# Mutating a nanobody against an IDEAL domain-containing protein

Our target is an IDEAL domain-containing protein from Bacillaceae, and the sequence we use may be just one domain of it. The site is largely helical, with charged and polar side chains set among hydrophobic ones.

Here is the target: MKDNTSYNQNMNEHKHGKAQKKNDPFAFEIVAQLILDESLHHFQIKRYKQQIDEALMNKDEEAFHKLTTEYLKLLD

And here is the starting nanobody: QVQLQESGGGLVQPGGSLRLSCAASGRTSSRYTMGWFRQAPGKGREFVASITSGLGITDYTDSVKGRFTISRDNAKNTMYLQMNNLKPEDTATYYCARRNGYVLRRGEYQVDHWGQGTQVTVSS

Predicted structure:
Amino acid sequence: MKDNTSYNQNMNEHKHGKAQKKNDPFAFEIVAQLILDESLHHFQIKRYKQQIDEALMNKDEEAFHKLTTEYLKLLD
Amino acid sequence: QVQLQESGGGLVQPGGSLRLSCAASGRTSSRYTMGWFRQAPGKGREFVASITSGLGITDYTDSVKGRFTISRDNAKNTMYLQMNNLKPEDTATYYCARRNGYVLRRGEYQVDHWGQGTQVTVSS
């Protein structure tokens, strides 16, 4: 009703629906960061598994131990 | 508690180089990102660069790509920002930042720990 009139005219324009509920932009950024964090974590896990597989195929014992140690820490 | 201490700022001519350091102390977590933000007078803090734990995935704001390089020395628990070909618009207070998460670019409001800041001034 009167609550958001001037404010919404600057942002979205405007409006009217049920006026009021506004998402907290800070909360939206938190959720977006959490989703992206999980995606990047999954990417790192996938890449570690690929590198560990490569170390096994090449019989590279030093790389295998280093990568598995790092991988287990990442899962912690 | 994590504490961050920056060093390496100073006055340099355009085209010059500086290397910033950020030493971290306190508890170490397995999932984190460290990075740099900067703040020029009268402006908000802006993301500069970050590096994740694990594989060390890096990210840079467009205006510094090719000129700045972020790196980490795990033995010293220290992160570095090598700044080459410095320009007057790089003048700012540079803050070390750490987040318990991987993405740092999306905003300063998710930073868990800040350093005190170190001044970089690029001026002839």

Every structure you will meet is computed rather than measured, as is every verdict on whether binding rises, falls or holds. Residues are numbered sequentially along each chain, without an antibody numbering scheme.

At the start, the nanobody's CDR1 loop meets target H41 and K73, CDR2 lies around target Q44, and CDR3 reaches from target F26 to H41. We build each design on the best so far, called the reference, and compare the two.

## Y109→F

We begin in CDR3, where Y109 rests against target F26, and remove its hydroxyl. The design comes out behind in the prediction, so we keep the starting sequence. F109 finds no lasting contact, which suggests that the hydroxyl helps position the ring in this version of the nanobody.

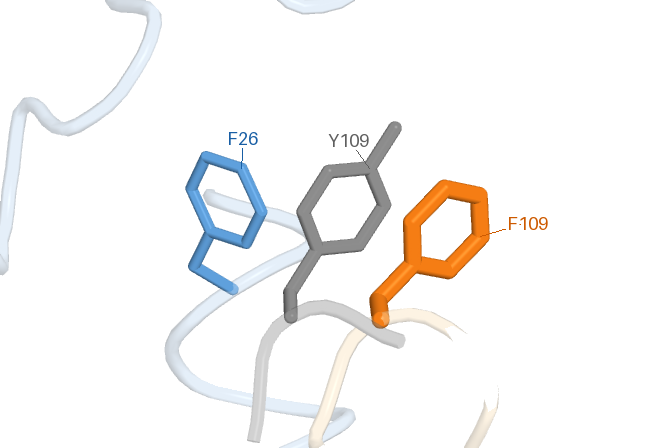
Y109→F beside target F26, with the old side chain gray, the new one orange and target residues blue. Throughout, dashed lines are the polar contacts of just the one model drawn; some don't hold up in repeat predictions, and the text doesn't count them.

## T52→S/G54→V/G101→E

These binder residues only graze the target: T52 at L40 and Q44, G54 at Q44, Y48 and L74, and G101 at D37. The prediction puts this design far behind. It cannot be placed reliably on the target. Perhaps one or both glycines sit where a side chain will not fit, but we cannot separate the three mutations.

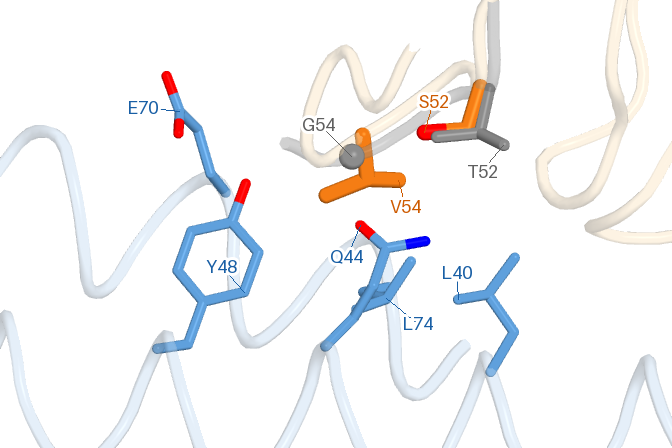
G54→V and T52→S laid onto the reference pose, with target L40, Q44, Y48 and L74.

## G54→I/L55→G/R99→K

Alongside G54, we now change two well-connected residues. L55 lies against target Q44, R47 and Y48, with a backbone hydrogen bond to Q44, while R99 hydrogen-bonds to target Q33 and forms a salt bridge with D37. This combination comes out far behind in the prediction. With no trustworthy arrangement to inspect, added bulk, lost packing and an altered salt bridge are all possible causes.

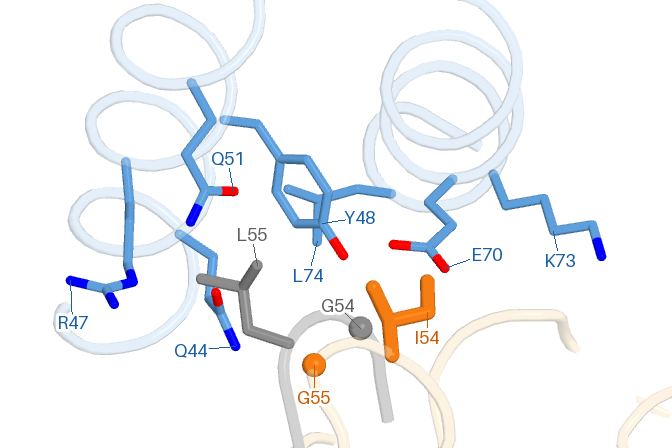
G54→I and L55→G near target Q44, R47, Y48 and L74.

## R99→K

Now take R99→K alone, keeping a positive charge opposite target Q33 and D37. In the prediction, it lands far behind the reference. No convincing complex forms, so charge alone seems insufficient. Arginine's flat guanidinium group offers a reach and hydrogen-bond geometry that lysine probably cannot reproduce here.

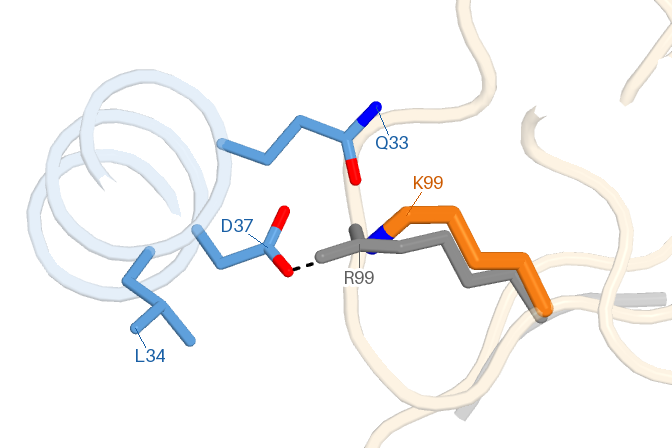
R99→K with target Q33, L34 and D37.

## G54→K

Here G54, which brushes target Q44, Y48 and L74, gains a long, charged side chain. That is enough to leave the design far behind in the prediction, without a dependable pose. This CDR2 position may need glycine's small size or backbone freedom, which would also fit the designs carrying valine and isoleucine.

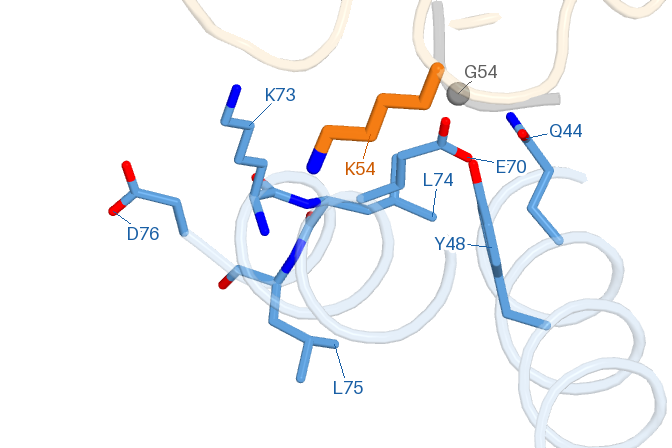
G54→K laid onto the reference pose, with target Q44, Y48, E70, K73 and L74.

## R31→P

In CDR1, R31 leans on target H41 and hydrogen-bonds to it. With proline there, the design comes out far behind in the prediction. Its placement is uncertain. Proline removes the long polar side chain and restricts the backbone, and either could matter.

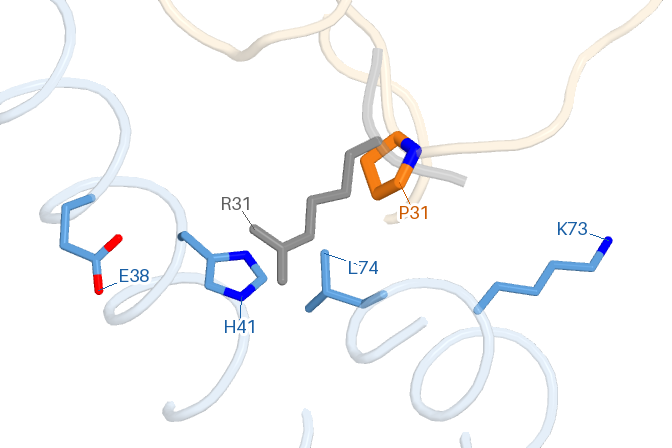
R31→P with target E38, H41, K73 and L74.

## S30→G/S53→N/Y109→F

S30 hydrogen-bonds to the backbone of target K73, the backbone of S53 bonds to target Q44, and Y109 touches target F26. Together, these mutations come out ahead in the prediction, and all three enter the new reference.

G30 now bonds to target K73 backbone to backbone, N53 keeps the bond to target Q44, and F109 meets target M11. Elsewhere, binder T28 and Y102 gain hydrogen bonds to target K73 and Q44 respectively, and binder S29 settles against target D76, although R99 loses its hydrogen bond to target Q33. A better seated CDR1 is a plausible reason, but no single mutation can take the credit. Notice that Y109→F fell behind on its own.

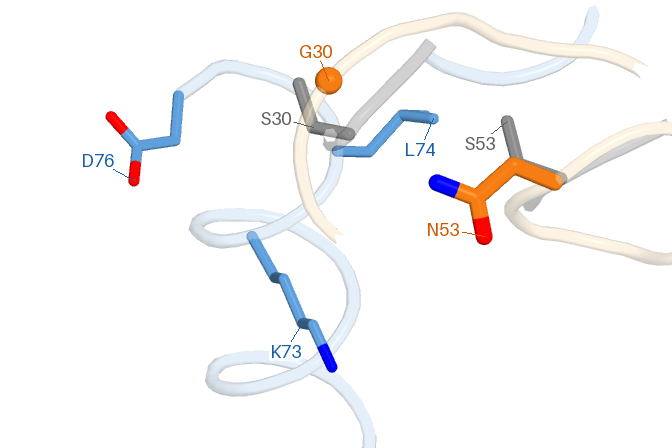
S30→G and S53→N, with the old binder laid onto the new pose near target K73, L74 and D76.

## T28→Q/R99→H/R106→Y

In our new reference, T28 hydrogen-bonds to target K73, while R99 and R106 form salt bridges with target D37 and E29 respectively. The prediction places this design behind.

The pose shifts. Q28 only skims target K73, H99 hydrogen-bonds to target Q33, and Y106 lies against target E29 and L36. Binder R31 gains a salt bridge to target D37, and binder Q110 a hydrogen bond to target Q33, but these apparently do not repay the losses.

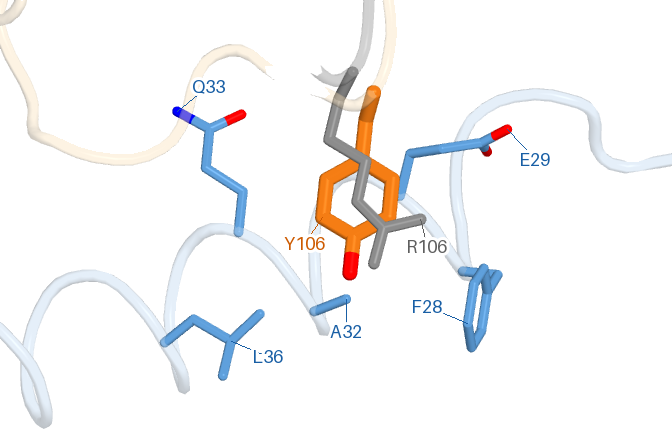
R106→Y with target F28, E29, A32, Q33 and L36.

## G30→S/R106→S/Q110→K

G30 holds the backbone of target K73, R106 pairs with target E29, and Q110 rests on target Q33. Changing all three leaves us far behind in the prediction.

K110 still touches target Q33, but S106 hardly reaches target E29. S30 now lies against target D76, while binder T28 and S29 lose their respective contacts with target K73 and D76. The lost salt bridge and the loosened CDR1 may both contribute.

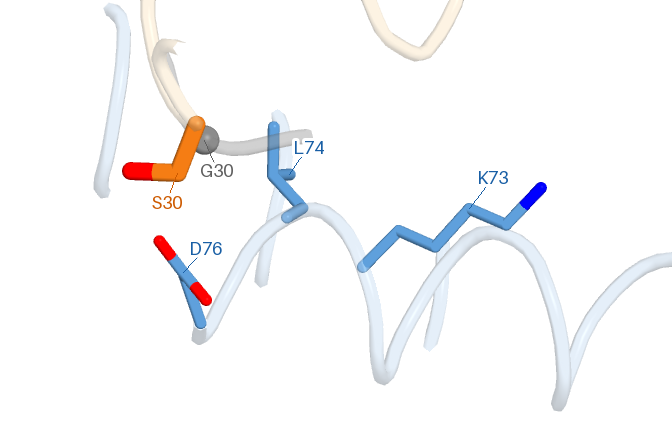
G30→S with target K73, L74 and D76.

## G107→P

G107 sits in CDR3 and makes no consistent contact with the target. With proline in its place, the design comes out ahead in the prediction and becomes the reference.

P107 makes no consistent contact either, but binder F109 gains packing against target I30, and Q110 gains a hydrogen bond to target Q33. Proline probably steadies the loop in a shape that presents those neighbors well.

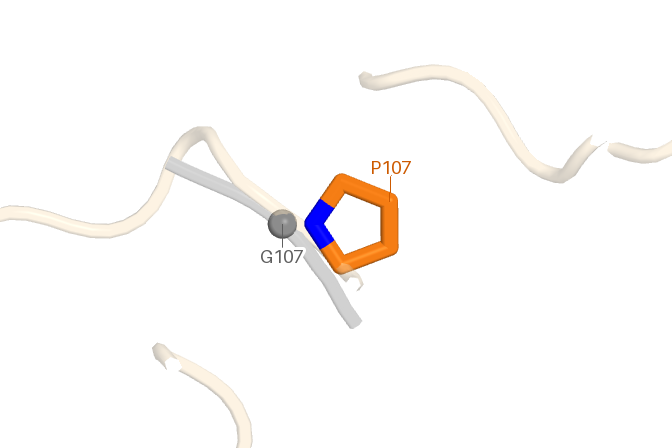
G107→P, with no target residue close enough to be drawn.

## R31→D

In this reference, R31 forms a salt bridge with target E38 and lies against H41. We reverse its charge, and the design falls far behind in the prediction. No reliable pose emerges. Aspartate may be repelled by target E38, though the proline result suggests that simply losing arginine could be costly.

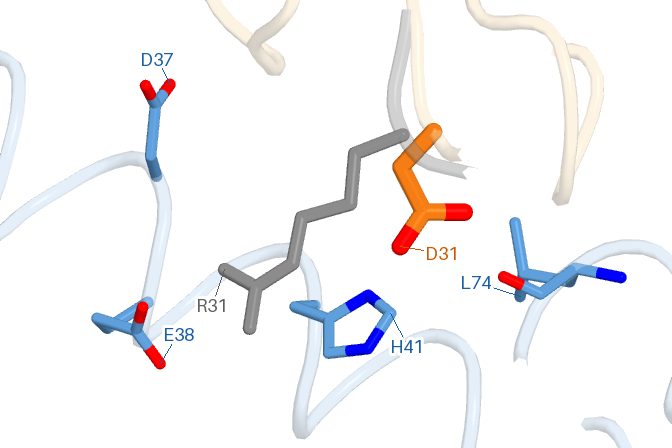
R31→D laid onto the reference pose, with target D37, E38, H41 and L74.

## R99→S

We return to R99, which rests on target Q33 and pairs with D37, and shorten it to serine. This one comes out behind in the prediction. S99 holds no stable contact, presumably because it is too short to reach either partner.

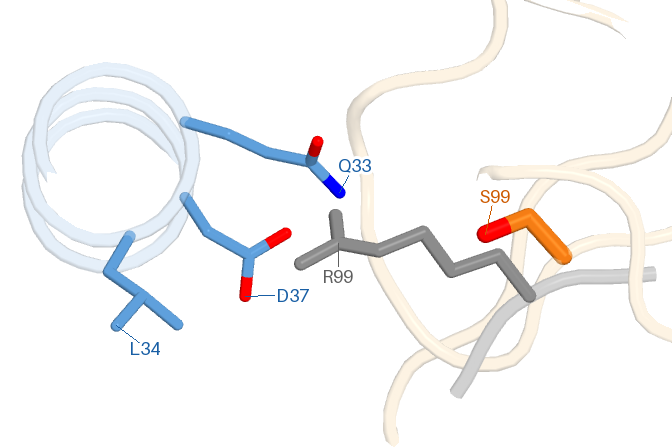
R99→S with target Q33, L34 and D37.

## L55→G/I57→T/F109→R

L55 covers target Q44, R47 and Y48, I57 meets target F43 and Q44, and F109 now nestles among target F26, E29, I30 and Q33. In the prediction, this design finishes far behind. We get no credible complex. Stripping hydrophobic packing from two loops is a likely cause, though each mutation's share is unknown.

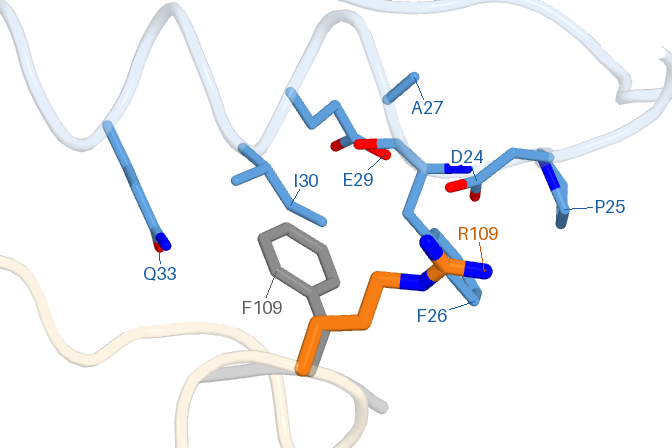
F109→R laid onto the reference pose, with target F26, E29, I30 and Q33.

## N53→D

N53 hydrogen-bonds to target Q44 through its backbone, and aspartate has nearly the same shape. The design comes out far behind in the prediction.

D53 only grazes target Q44, and in CDR1, T28 and S29 lose their hold around target K73 and D76. Since neutral serine and asparagine both keep the backbone bond, we can suspect the negative charge, although the contacts do not show how the effect reaches CDR1.

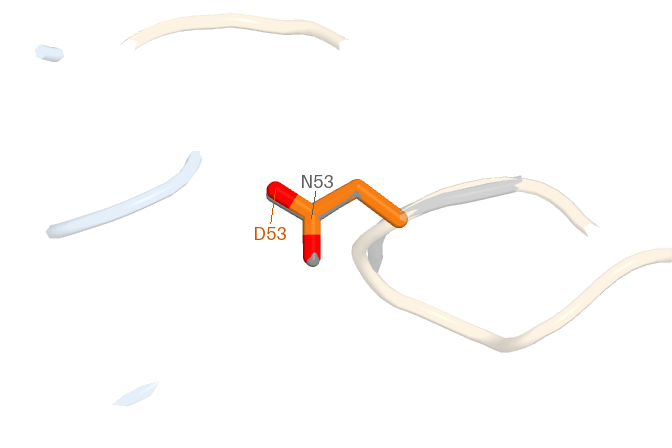
N53→D, with the old binder laid onto the new pose and no target residue close enough to be drawn.

## Y102→F

Y102, in CDR3, lies across target D37, L40 and H41. It hydrogen-bonds to target H41 and Q44, and through its backbone to D37. Without the hydroxyl, the design comes out about level in the prediction, and the reference keeps tyrosine.

F102 preserves the packing and backbone bond, loses the other hydrogen bonds and adds contact with target L74. The ring and backbone seem to do most of the work, or the new packing offsets the loss.

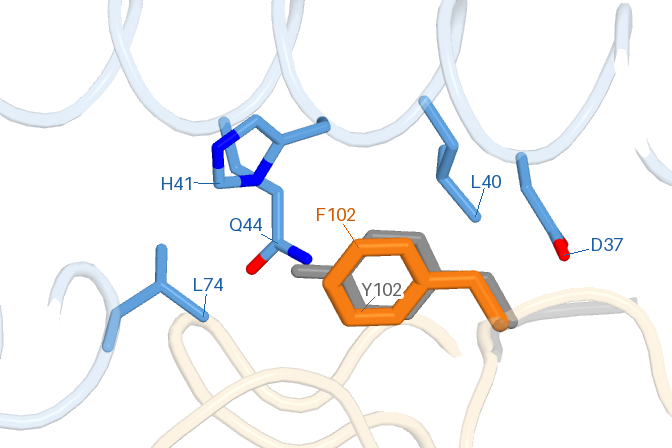
Y102→F with target D37, L40, H41, Q44 and L74.

## G54→D/Y102→F/F109→E

We combine that same mutation with two acidic ones, at G54, whose backbone now bonds to target Y48, and at F109, on the patch around target F26 and I30. The prediction leaves this design far behind, with no secure placement.

Because Y102→F alone was neutral, suspicion falls on the others. D54 again replaces the glycine, and E109 would put a negative charge on a partly hydrophobic patch beside target E29.

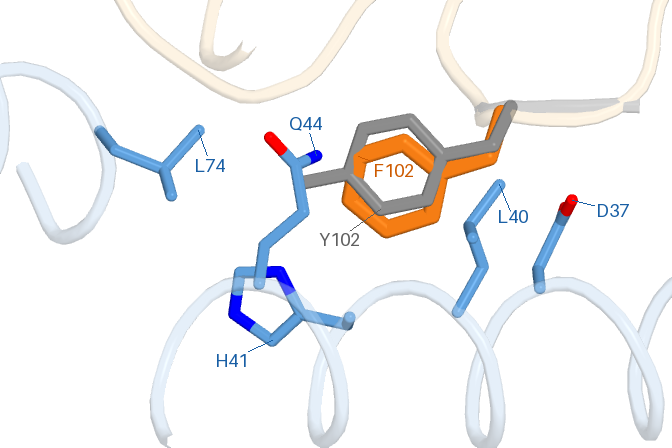
Y102→F laid onto the reference pose, with target D37, L40, H41, Q44 and L74.

## R99→L

What about hydrophobic leucine where R99 meets target Q33 and D37? It comes out far behind in the prediction.

L99 finds no lasting partner. Binder N74 and the V103 backbone gain hydrogen bonds to target E70 and Q33 respectively, but T28 lets go of target K73, and I57 of target F43 and Q44. Arginine may help align the whole interface, though the contacts do not explain why serine costs less than leucine or lysine.

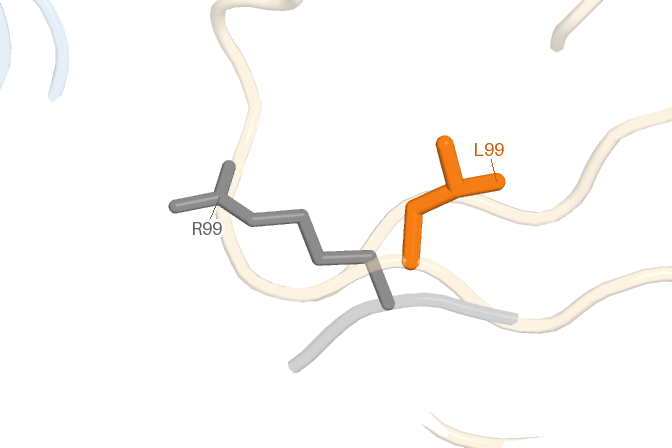
R99→L, with the old binder laid onto the new pose and no target residue close enough to be drawn.

## S30→G/S53→N/G107→P/Y109→F

These are the mutations in our best design overall. It comes out far ahead of the start in the prediction, with moderate confidence in its modelled interface.

Here is its sequence: QVQLQESGGGLVQPGGSLRLSCAASGRTSGRYTMGWFRQAPGKGREFVASITNGLGITDYTDSVKGRFTISRDNAKNTMYLQMNNLKPEDTATYYCARRNGYVLRRPEFQVDHWGQGTQVTVSS

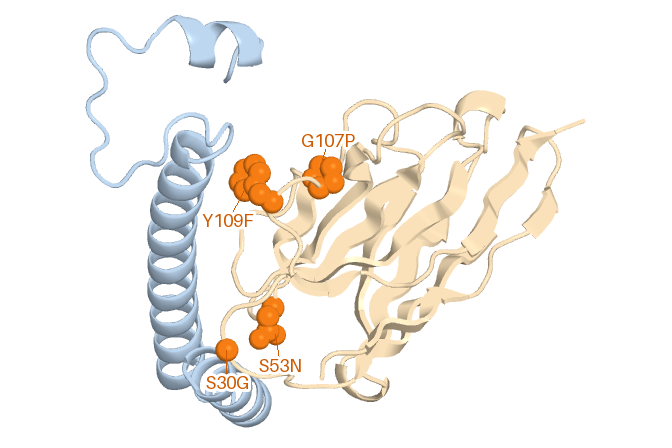
The whole final complex, with the target pale blue, the binder pale orange and the side chains changed by S30→G/S53→N/G107→P/Y109→F as orange spheres.

So what does this target want? Along its acidic stretch, the predictions favor arginines at binder positions 31, 99 and 106, facing target E38, D37 and E29 respectively. The case is strongest at 99, whereas 106 was only changed in combination. They also favor an aromatic ring at binder position 102, with the hydroxyl optional, and backbone bonds from 102 and 103 to target D37.

On either side, the favored design uses hydrophobic packing: binder L55 and I57 around target F43, Q44 and Y48, and binder F109 around target F26 and I30. Loop shape appears to matter too, with glycine at 54, a neutral residue at 53, proline at 107, and a CDR1 carrying G30 close against target K73.

The predictions argue against replacing those arginines, even with lysine at 99, and against adding a side chain at 54, stripping the hydrophobic contacts, or putting aspartate at 31 or 53. Proline depends on its setting: it is favored at 107, where it replaces a glycine with no lasting contact, and disfavored at 31, where it replaces an arginine that engages the target.